The starting design is a 74-residue helical minibinder modelled against RusA, a crossover junction endodeoxyribonuclease.

The target sequence is: MMRFELPFPPTVWDIYVGWGKTRRKSPEYAKWVQDCGWFIRGRNDRIDTPFSLCVALKRPHSRMDLDNRLKPILDVLQHYQVIKNDNLCERITMTWDADIKSDCVVIVQRAEEALAA

The starting binder is: MESKEELASRILERVAEELERRGLSSSYENVNAVLKEVGEESVRDVQAPSRKEKWRYIDDVVELVFDGLGEIFG

Predicted structure:
Amino acid sequence: MMRFELPFPPTVWDIYVGWGKTRRKSPEYAKWVQDCGWFIRGRNDRIDTPFSLCVALKRPHSRMDLDNRLKPILDVLQHYQVIKNDNLCERITMTWDADIKSDCVVIVQRAEEALAA
Amino acid sequence: MESKEELASRILERVAEELERRGLSSSYENVNAVLKEVGEESVRDVQAPSRKEKWRYIDDVVELVFDGLGEIFG
């Protein structure tokens, strides 16, 4: 089981700026990915088997959506080699949680370890 | 369920309509700001059999929208 406390994730609409030949990763998204490195880097293990993902977010406003923030989280975990590929994700739990101390808590667990509960 | 192509087209139409309604030019800043608002509203109520299928569908819609921006605002 791996647990991370990350900065509040962007949405899928925050990933890019521009379009066509000028489409690029946004500076805001790139900074968020870089900032996540402070909390993720130094891991030597990579999950290359099926896994479960749990995400808790501290809601800043009632209008925000959970589901459009999932892709950035999976992308950053893959970027830092925590997971081999997001298609290995078998189970996803994602919730708003007012009681967490950080903006975002991510738990990644191999599927066989999740079943031990 | 609306196809990803139908949803992407509807988002692009609403972005163009909203820019006109606000009297905004089609600059990168204006388009990106309006797109974020329209995009978030448009995908909020998407229903899918699982959370995994929902984020894959939304990801595909986002790709289609950014491709279509080039055709419209080029």

Every structure here is computed, and effects on binding are judged from those models rather than measured.

The binder's third helix runs along the target. At its near end, Arg51, Lys54, Trp55 and Asp59 meet a patch that includes the target's Asp67, Leu70 and Lys71. Further along, Glu63 and Phe66 meet the target's Tyr16 and Arg23. Two target tryptophans also lie against the binder: Trp13 touches its Ile11, Leu35, Val62 and Val65, and Trp19 touches its Tyr28, Val31, Leu69 and Phe73.

Each candidate makes one or two replacements in the working design, the best binder so far, and is compared with it.

## Candidate 1: p.Leu69Gly

Should the binder carry p.Leu69Gly, its affinity is predicted to hold about steady. Leucine rests against the target's Trp19, which glycine hardly reaches. The binder's Tyr28 also leaves that ring, while its Phe66 moves onto it, perhaps making up the difference. The starting binder remains the working design.

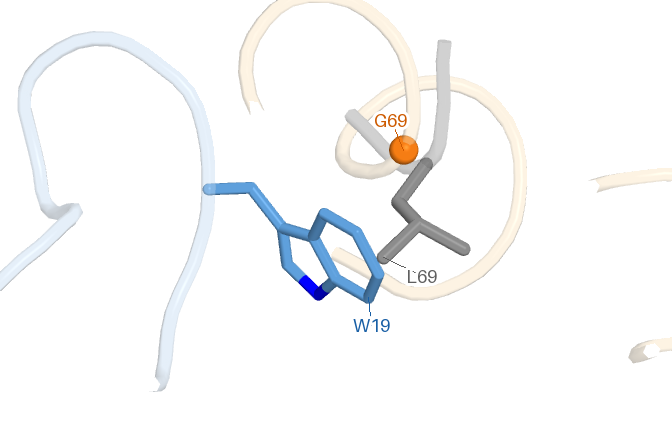
Close-up of p.Leu69Gly beside target Trp19, with the old side chain in gray, the new in orange and target residues in blue. Each close-up shows one of several predicted models, with close polar atoms joined by dashes; only those that persist from model to model count as bonds in the text.

## Candidate 2: p.Val62Trp

The p.Val62Trp form is expected to grip the target less tightly. Valine touches the target's Val12 and Trp13. Tryptophan adds contact with Ile15 and Tyr16 and a hydrogen bond to the Val12 backbone, but the binder's Glu63 loses its hydrogen bond to target Tyr16. The large ring may crowd a close-fitting spot, and valine stays.

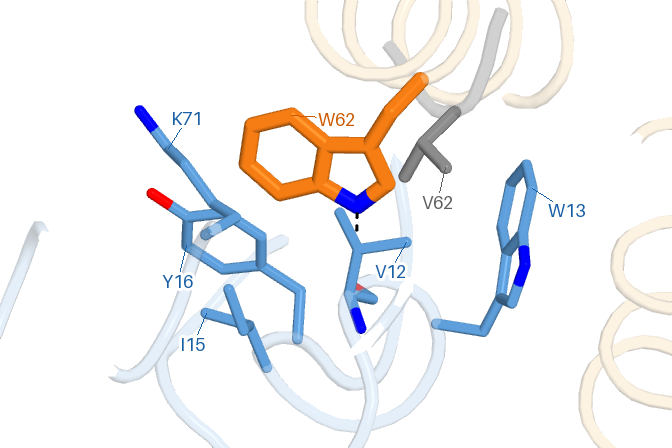
The p.Val62Trp replacement among target Val12, Trp13, Ile15 and Tyr16.

## Candidate 3: p.Asn32Phe and p.Gly74Val

With p.Asn32Phe and p.Gly74Val in place, the binder is predicted to fall far short of the working design. Asn32 originally skims the target's loop from Val17 to Trp19, and Gly74 grazes Trp19. The candidate cannot be placed reliably, so its contacts are unknown. Added bulk may obstruct the loop, but neither replacement can be blamed alone, and both are dropped.

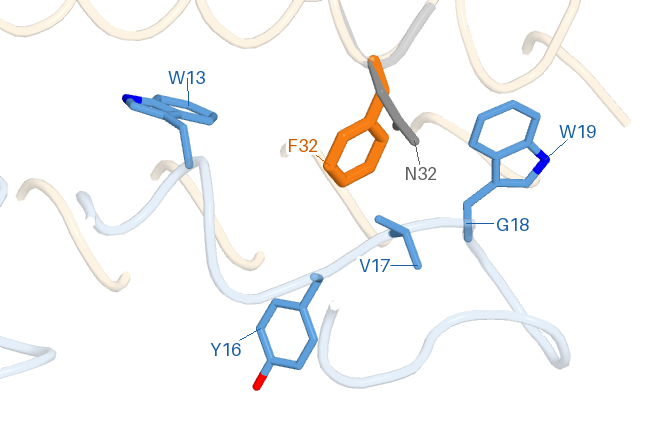
The p.Asn32Phe replacement near target Val17, Gly18 and Trp19, with the variant laid onto the earlier design's pose.

## Candidate 4: p.Arg51Gln

As long as p.Arg51Gln is included, the binder is expected to track the working design closely. Arginine forms a salt bridge with the target's Asp67 and lies against Leu70, Ile92 and Met94. Glutamine hydrogen-bonds to that aspartate instead and keeps the hydrogen bond to the Met94 backbone, while the binder's Lys52 picks up target Ile92. A neutral polar group seems to suffice, though arginine is retained.

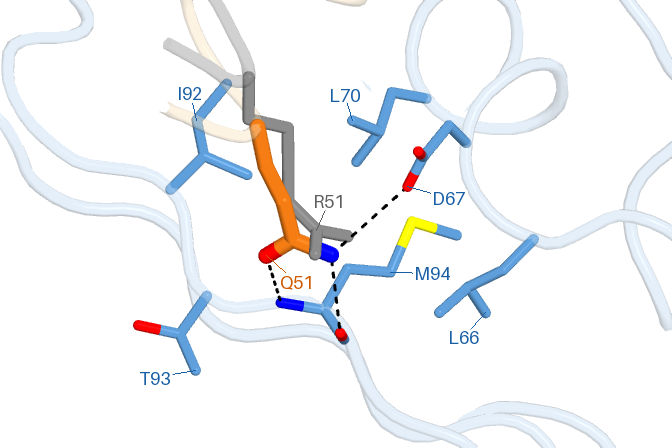
The p.Arg51Gln replacement with target Asp67, Leu70, Ile92 and Met94.

## Candidate 5: p.Tyr28Glu

Should the binder carry p.Tyr28Glu, its predicted affinity rises. Tyrosine lies against the target's Gly18 and Trp19 and hydrogen-bonds to Thr22. Glutamate gives up that bond but still touches both loop residues, reaches Val17 and forms a salt bridge with Arg24. The binder's Asn32 also settles against target Val17. Pairing an acid with this basic loop plausibly explains the gain, and the candidate becomes the working design.

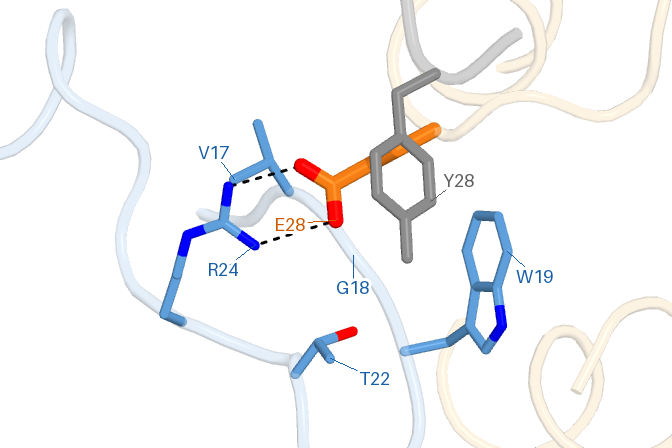
The p.Tyr28Glu replacement beside target Val17, Gly18, Trp19, Thr22 and Arg24.

## Candidate 6: p.Asp59Ala

The p.Asp59Ala form is modelled to grip the target more tightly. Aspartate forms a salt bridge with the target's Lys71, whereas alanine simply rests against it. The binder's Glu63 also regains a hydrogen bond to target Tyr16 that the previous replacement had cost. A salt bridge does not always repay the cost of stripping water from its charges, and alanine suits a helix better than aspartate, so either effect may contribute. Ala59 joins Glu28 in the working design.

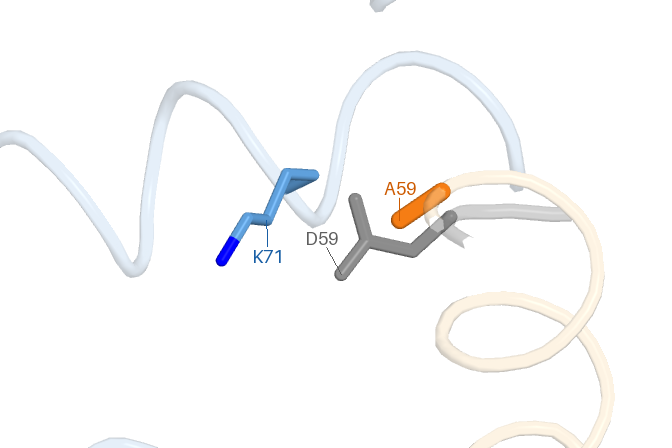
The p.Asp59Ala replacement next to target Lys71.

## Candidate 7: p.Val43His

With p.Val43His in place, the binder appears in the prediction to underperform the working design. Valine only brushes the target's Trp13 and Asn68. Histidine presses against both and hydrogen-bonds to Trp13, so the contacts alone do not explain the decline. Partly burying a polar ring may cost more than the bond returns. Valine is kept.

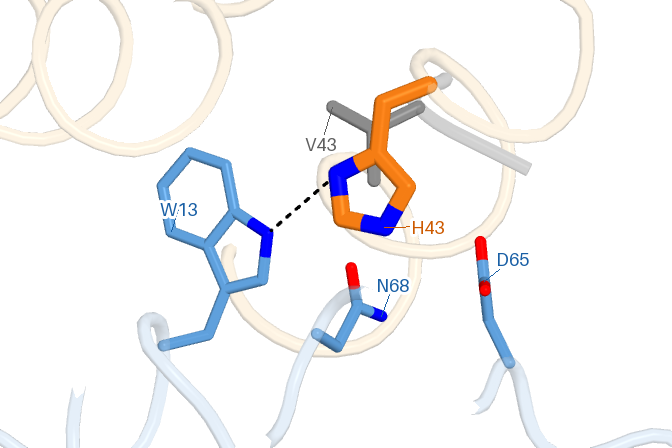
The p.Val43His replacement near target Trp13 and Asn68.

## Candidate 8: p.Ile58Met

As long as p.Ile58Met is included, the binder is predicted to trail the working design. Isoleucine sits at the edge of contact with the target's Val12 and Asn68, and methionine is just as marginal beside Trp13 and Asn68. The binder's Asn32 also slips off target Val17. The more flexible side chain seems to buy nothing, and it is not adopted.

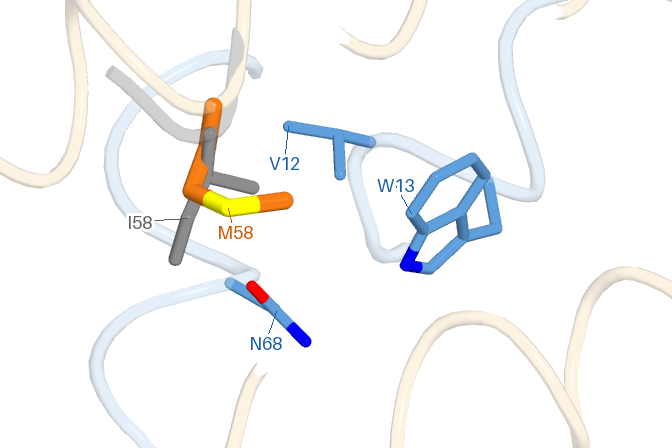
The p.Ile58Met replacement with target Val12, Trp13 and Asn68.

## Candidate 9: p.Ile58His and p.Leu69Phe

Should the binder carry p.Ile58His and p.Leu69Phe, its affinity is expected to fall. Histidine makes fuller contact than isoleucine, meeting the target's Asp67 and Asn68, and phenylalanine takes over leucine's place against Trp19. Elsewhere, binder Arg51 leaves target Leu70 and binder Val65 leaves target Trp13. The rings may shift the helix, but their effects cannot be separated. Neither is kept.

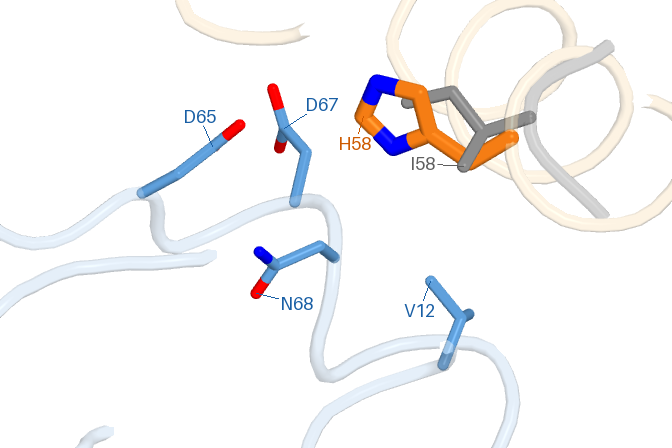
The p.Ile58His replacement beside target Val12, Asp67 and Asn68.

## Candidate 10: p.Glu63Ile and p.Leu69Lys

The form with p.Glu63Ile and p.Leu69Lys has a looser predicted grip. Isoleucine still touches the target's Tyr16 but cannot make glutamate's hydrogen bond to it or its salt bridge with Arg23. Lysine keeps leucine's contact with target Trp19 and adds a hydrogen bond to the Gly18 backbone. Losing the acid is a plausible cause, though a positive charge near this basic loop could also hurt. The working design stands.

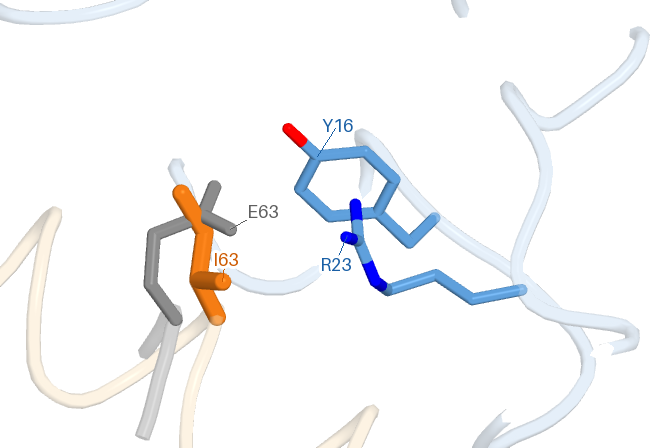
The p.Glu63Ile replacement facing target Tyr16 and Arg23.

## Candidate 11: p.Ile11Phe

With p.Ile11Phe in place, the binder is computed to do far worse than the working design. Both side chains touch the target's Trp13. The binder gains contacts through Lys36, Val43 and Trp55 while its Asn32 loses target Val17, which hardly accounts for so large a drop. The ring may fit poorly between the binder's own helices. Isoleucine stays.

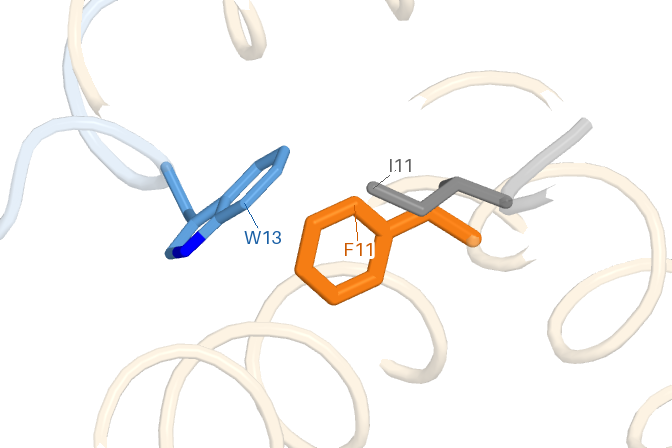
The p.Ile11Phe replacement against target Trp13.

## Candidate 12: p.Gly39Val and p.Gly70Tyr

As long as p.Gly39Val and p.Gly70Tyr are included, the binder is expected to lag behind the working design. Both glycines are only just within reach of the target. Valine now meets its Trp13, and tyrosine its Trp19 and Gly20. However, Trp13 trades the binder's Ile11, Leu35 and Val65 for Lys36 and Val43. The added bulk may displace that ring from its hydrophobic seat, although neither replacement is tested alone. Both glycines remain.

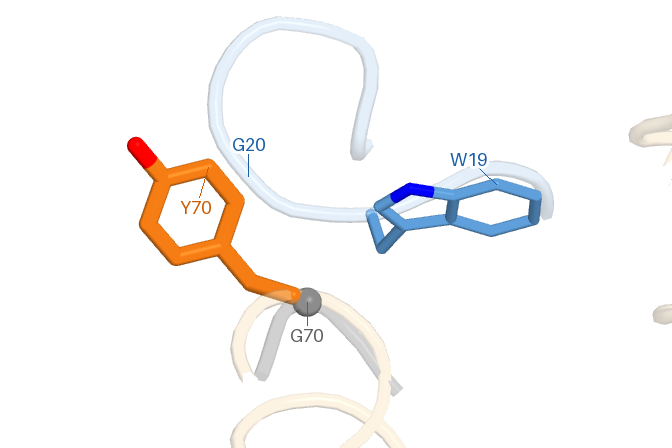
The p.Gly70Tyr replacement beside target Trp19 and Gly20.

## Candidate 13: p.Phe66Trp

Should the binder carry p.Phe66Trp, its modelled affinity stays about level. Phenylalanine lies against the target's Tyr16 and Arg23, and tryptophan extends that contact to Val17 and Gly18. Binder Trp55 gains target Ile92, while binder Ile11 loses target Trp13. There seems to be room for a larger aromatic ring but little reward for it, so the working design is unchanged.

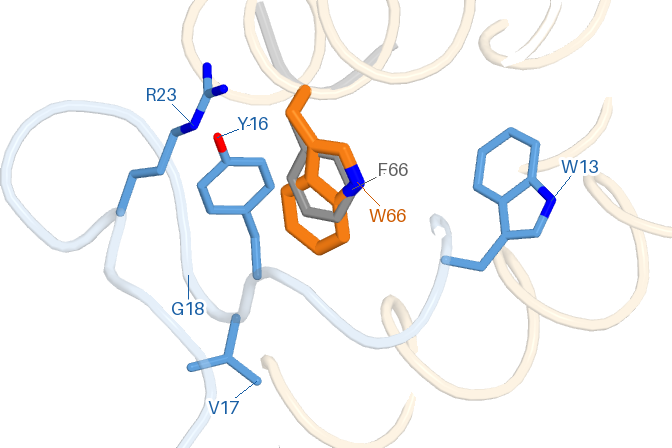
The p.Phe66Trp replacement with target Tyr16, Val17, Gly18 and Arg23.

## Candidate 14: p.Phe73Ile

The p.Phe73Ile form is predicted to grip the target about as tightly as the working design. Isoleucine touches the target's Trp19 as phenylalanine does, and no other contact changes. This suggests that a hydrophobic side chain here need not be aromatic. Phenylalanine is retained.

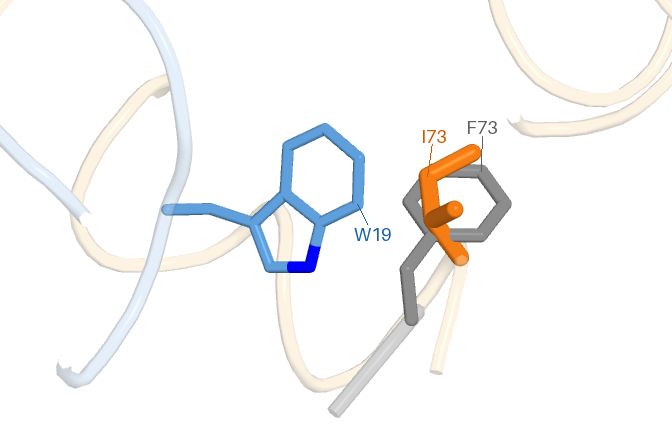
The p.Phe73Ile replacement next to target Trp19.

## Candidate 15: p.Val62Ala and p.Phe66Tyr

With p.Val62Ala and p.Phe66Tyr in place, the binder is predicted to outbind the working design. Alanine keeps valine's contacts with the target's Val12 and Trp13. Tyrosine keeps phenylalanine's with Tyr16 and Arg23, and also touches Trp13 and hydrogen-bonds to its backbone. The binder's Lys36, Trp55 and Ile58 gain contacts, though its Glu63 loses the hydrogen bond to target Tyr16.

A smaller residue at 62 may let the helix sit closer while the tyrosine hydroxyl anchors it, which would fit the earlier decline with tryptophan at 62. The credit belongs to the pair, and both enter the working design.

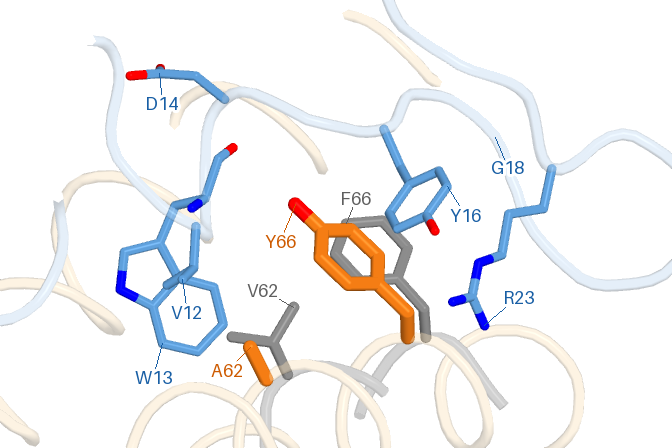
The p.Val62Ala and p.Phe66Tyr replacements around target Val12, Trp13, Tyr16 and Arg23.

## Candidate 16: p.Arg56Val

As long as p.Arg56Val is included, the binder is expected to underperform the working design. By now arginine forms a salt bridge with the target's Asp86, hydrogen-bonds to its backbone and touches Asn87. Valine, short and uncharged, makes no lasting contact with the target, which probably explains the loss. Arginine stays.

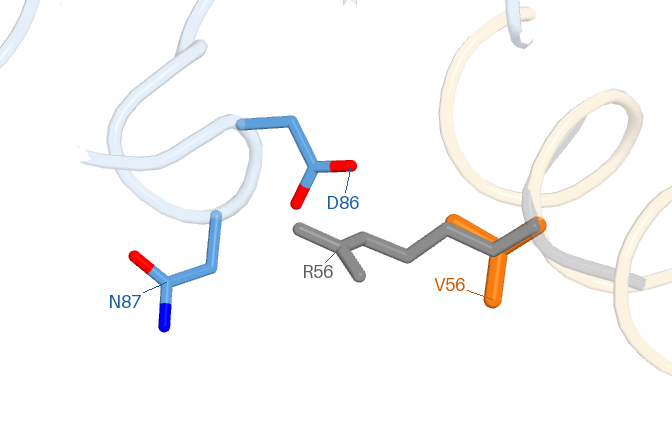
The p.Arg56Val replacement near target Asp86 and Asn87.

## Candidate 17: p.Lys52Arg and p.Leu69Phe

Should the binder carry p.Lys52Arg and p.Leu69Phe, its predicted affinity falls. Arginine preserves lysine's hydrogen bond to the target's Cys89 backbone but lies against Glu90 and Ile92 instead of Cys89. Phenylalanine, like leucine, touches target Trp19. These contacts offer no clear cause. Both candidates containing Phe69 decline, which casts suspicion on it without isolating it, and the pair is dropped.

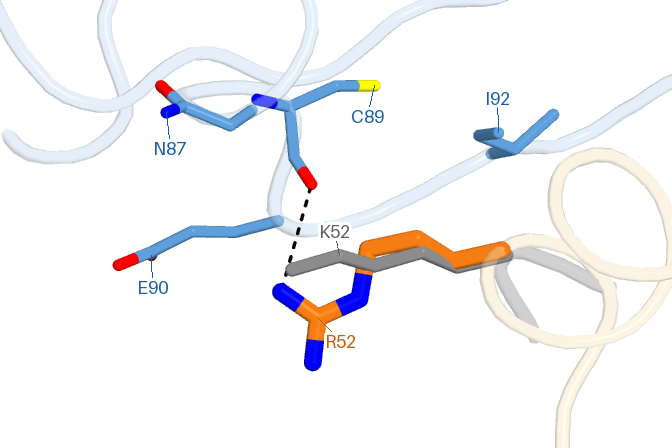
The p.Lys52Arg replacement with target Cys89, Glu90 and Ile92.

## Candidate 18: p.Glu41Trp

The p.Glu41Trp form is computed to grip the target far less tightly. Neither side chain holds a stable contact with the target. Binder Lys36 loses target Trp13 and binder Trp55 loses target Ile92, but these changes seem too small to explain the drop. An indirect effect on the binder's fold or placement is possible. Glutamate is kept.

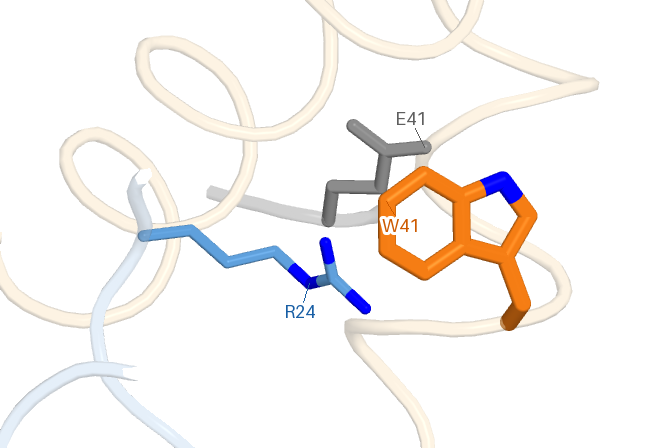
The p.Glu41Trp replacement and target Arg24, with the old binder laid onto the new pose.

## The final design

The best design overall is candidate 15, which carries p.Tyr28Glu, p.Asp59Ala, p.Val62Ala and p.Phe66Tyr. It is predicted to bind far better than the start, and its interface is modelled with confidence.

Its sequence is: MESKEELASRILERVAEELERRGLSSSEENVNAVLKEVGEESVRDVQAPSRKEKWRYIADVAELVYDGLGEIFG

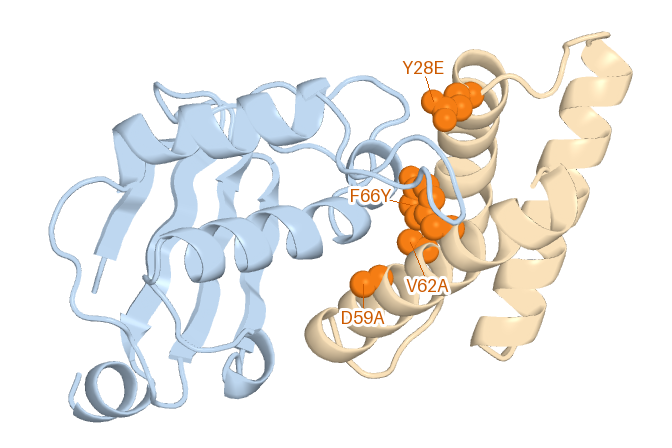
The whole final complex, with the target in pale blue, the binder in pale orange and the side chains that differ from the start as orange spheres.

## What this target wants

The predictions favor a close hydrophobic fit around the target's two tryptophans. The binder's Ile11, Leu35, Ala62, Val65 and Tyr66 surround Trp13, with a small residue at 62 and a hydrogen-bonding aromatic at 66 favored as a pair. Its Val31, Leu69 and Phe73 meet Trp19, where glycine at 69 or isoleucine at 73 is tolerated.

They also favor well-placed charges: binder Glu28 opposite target Arg24, binder Arg56 opposite target Asp86 and, less certainly, binder Glu63 opposite target Arg23. Position 59, beside target Lys71, does better with alanine than with aspartate, and position 51 accepts arginine or glutamine. The binder's Trp55, against target Leu70, Lys71 and Leu74, and its Lys54, paired with target Asp67, persist from the start but are never varied.

The main thing the predictions discourage is added bulk: phenylalanine at 11, tryptophan at 41 or 62, histidine at 43, and larger residues at the paired positions 32 and 74 or 39 and 70. Methionine at 58 also fares worse than isoleucine. Several of these candidates add contacts and still lose predicted affinity, so a new contact is no evidence by itself of a better fit.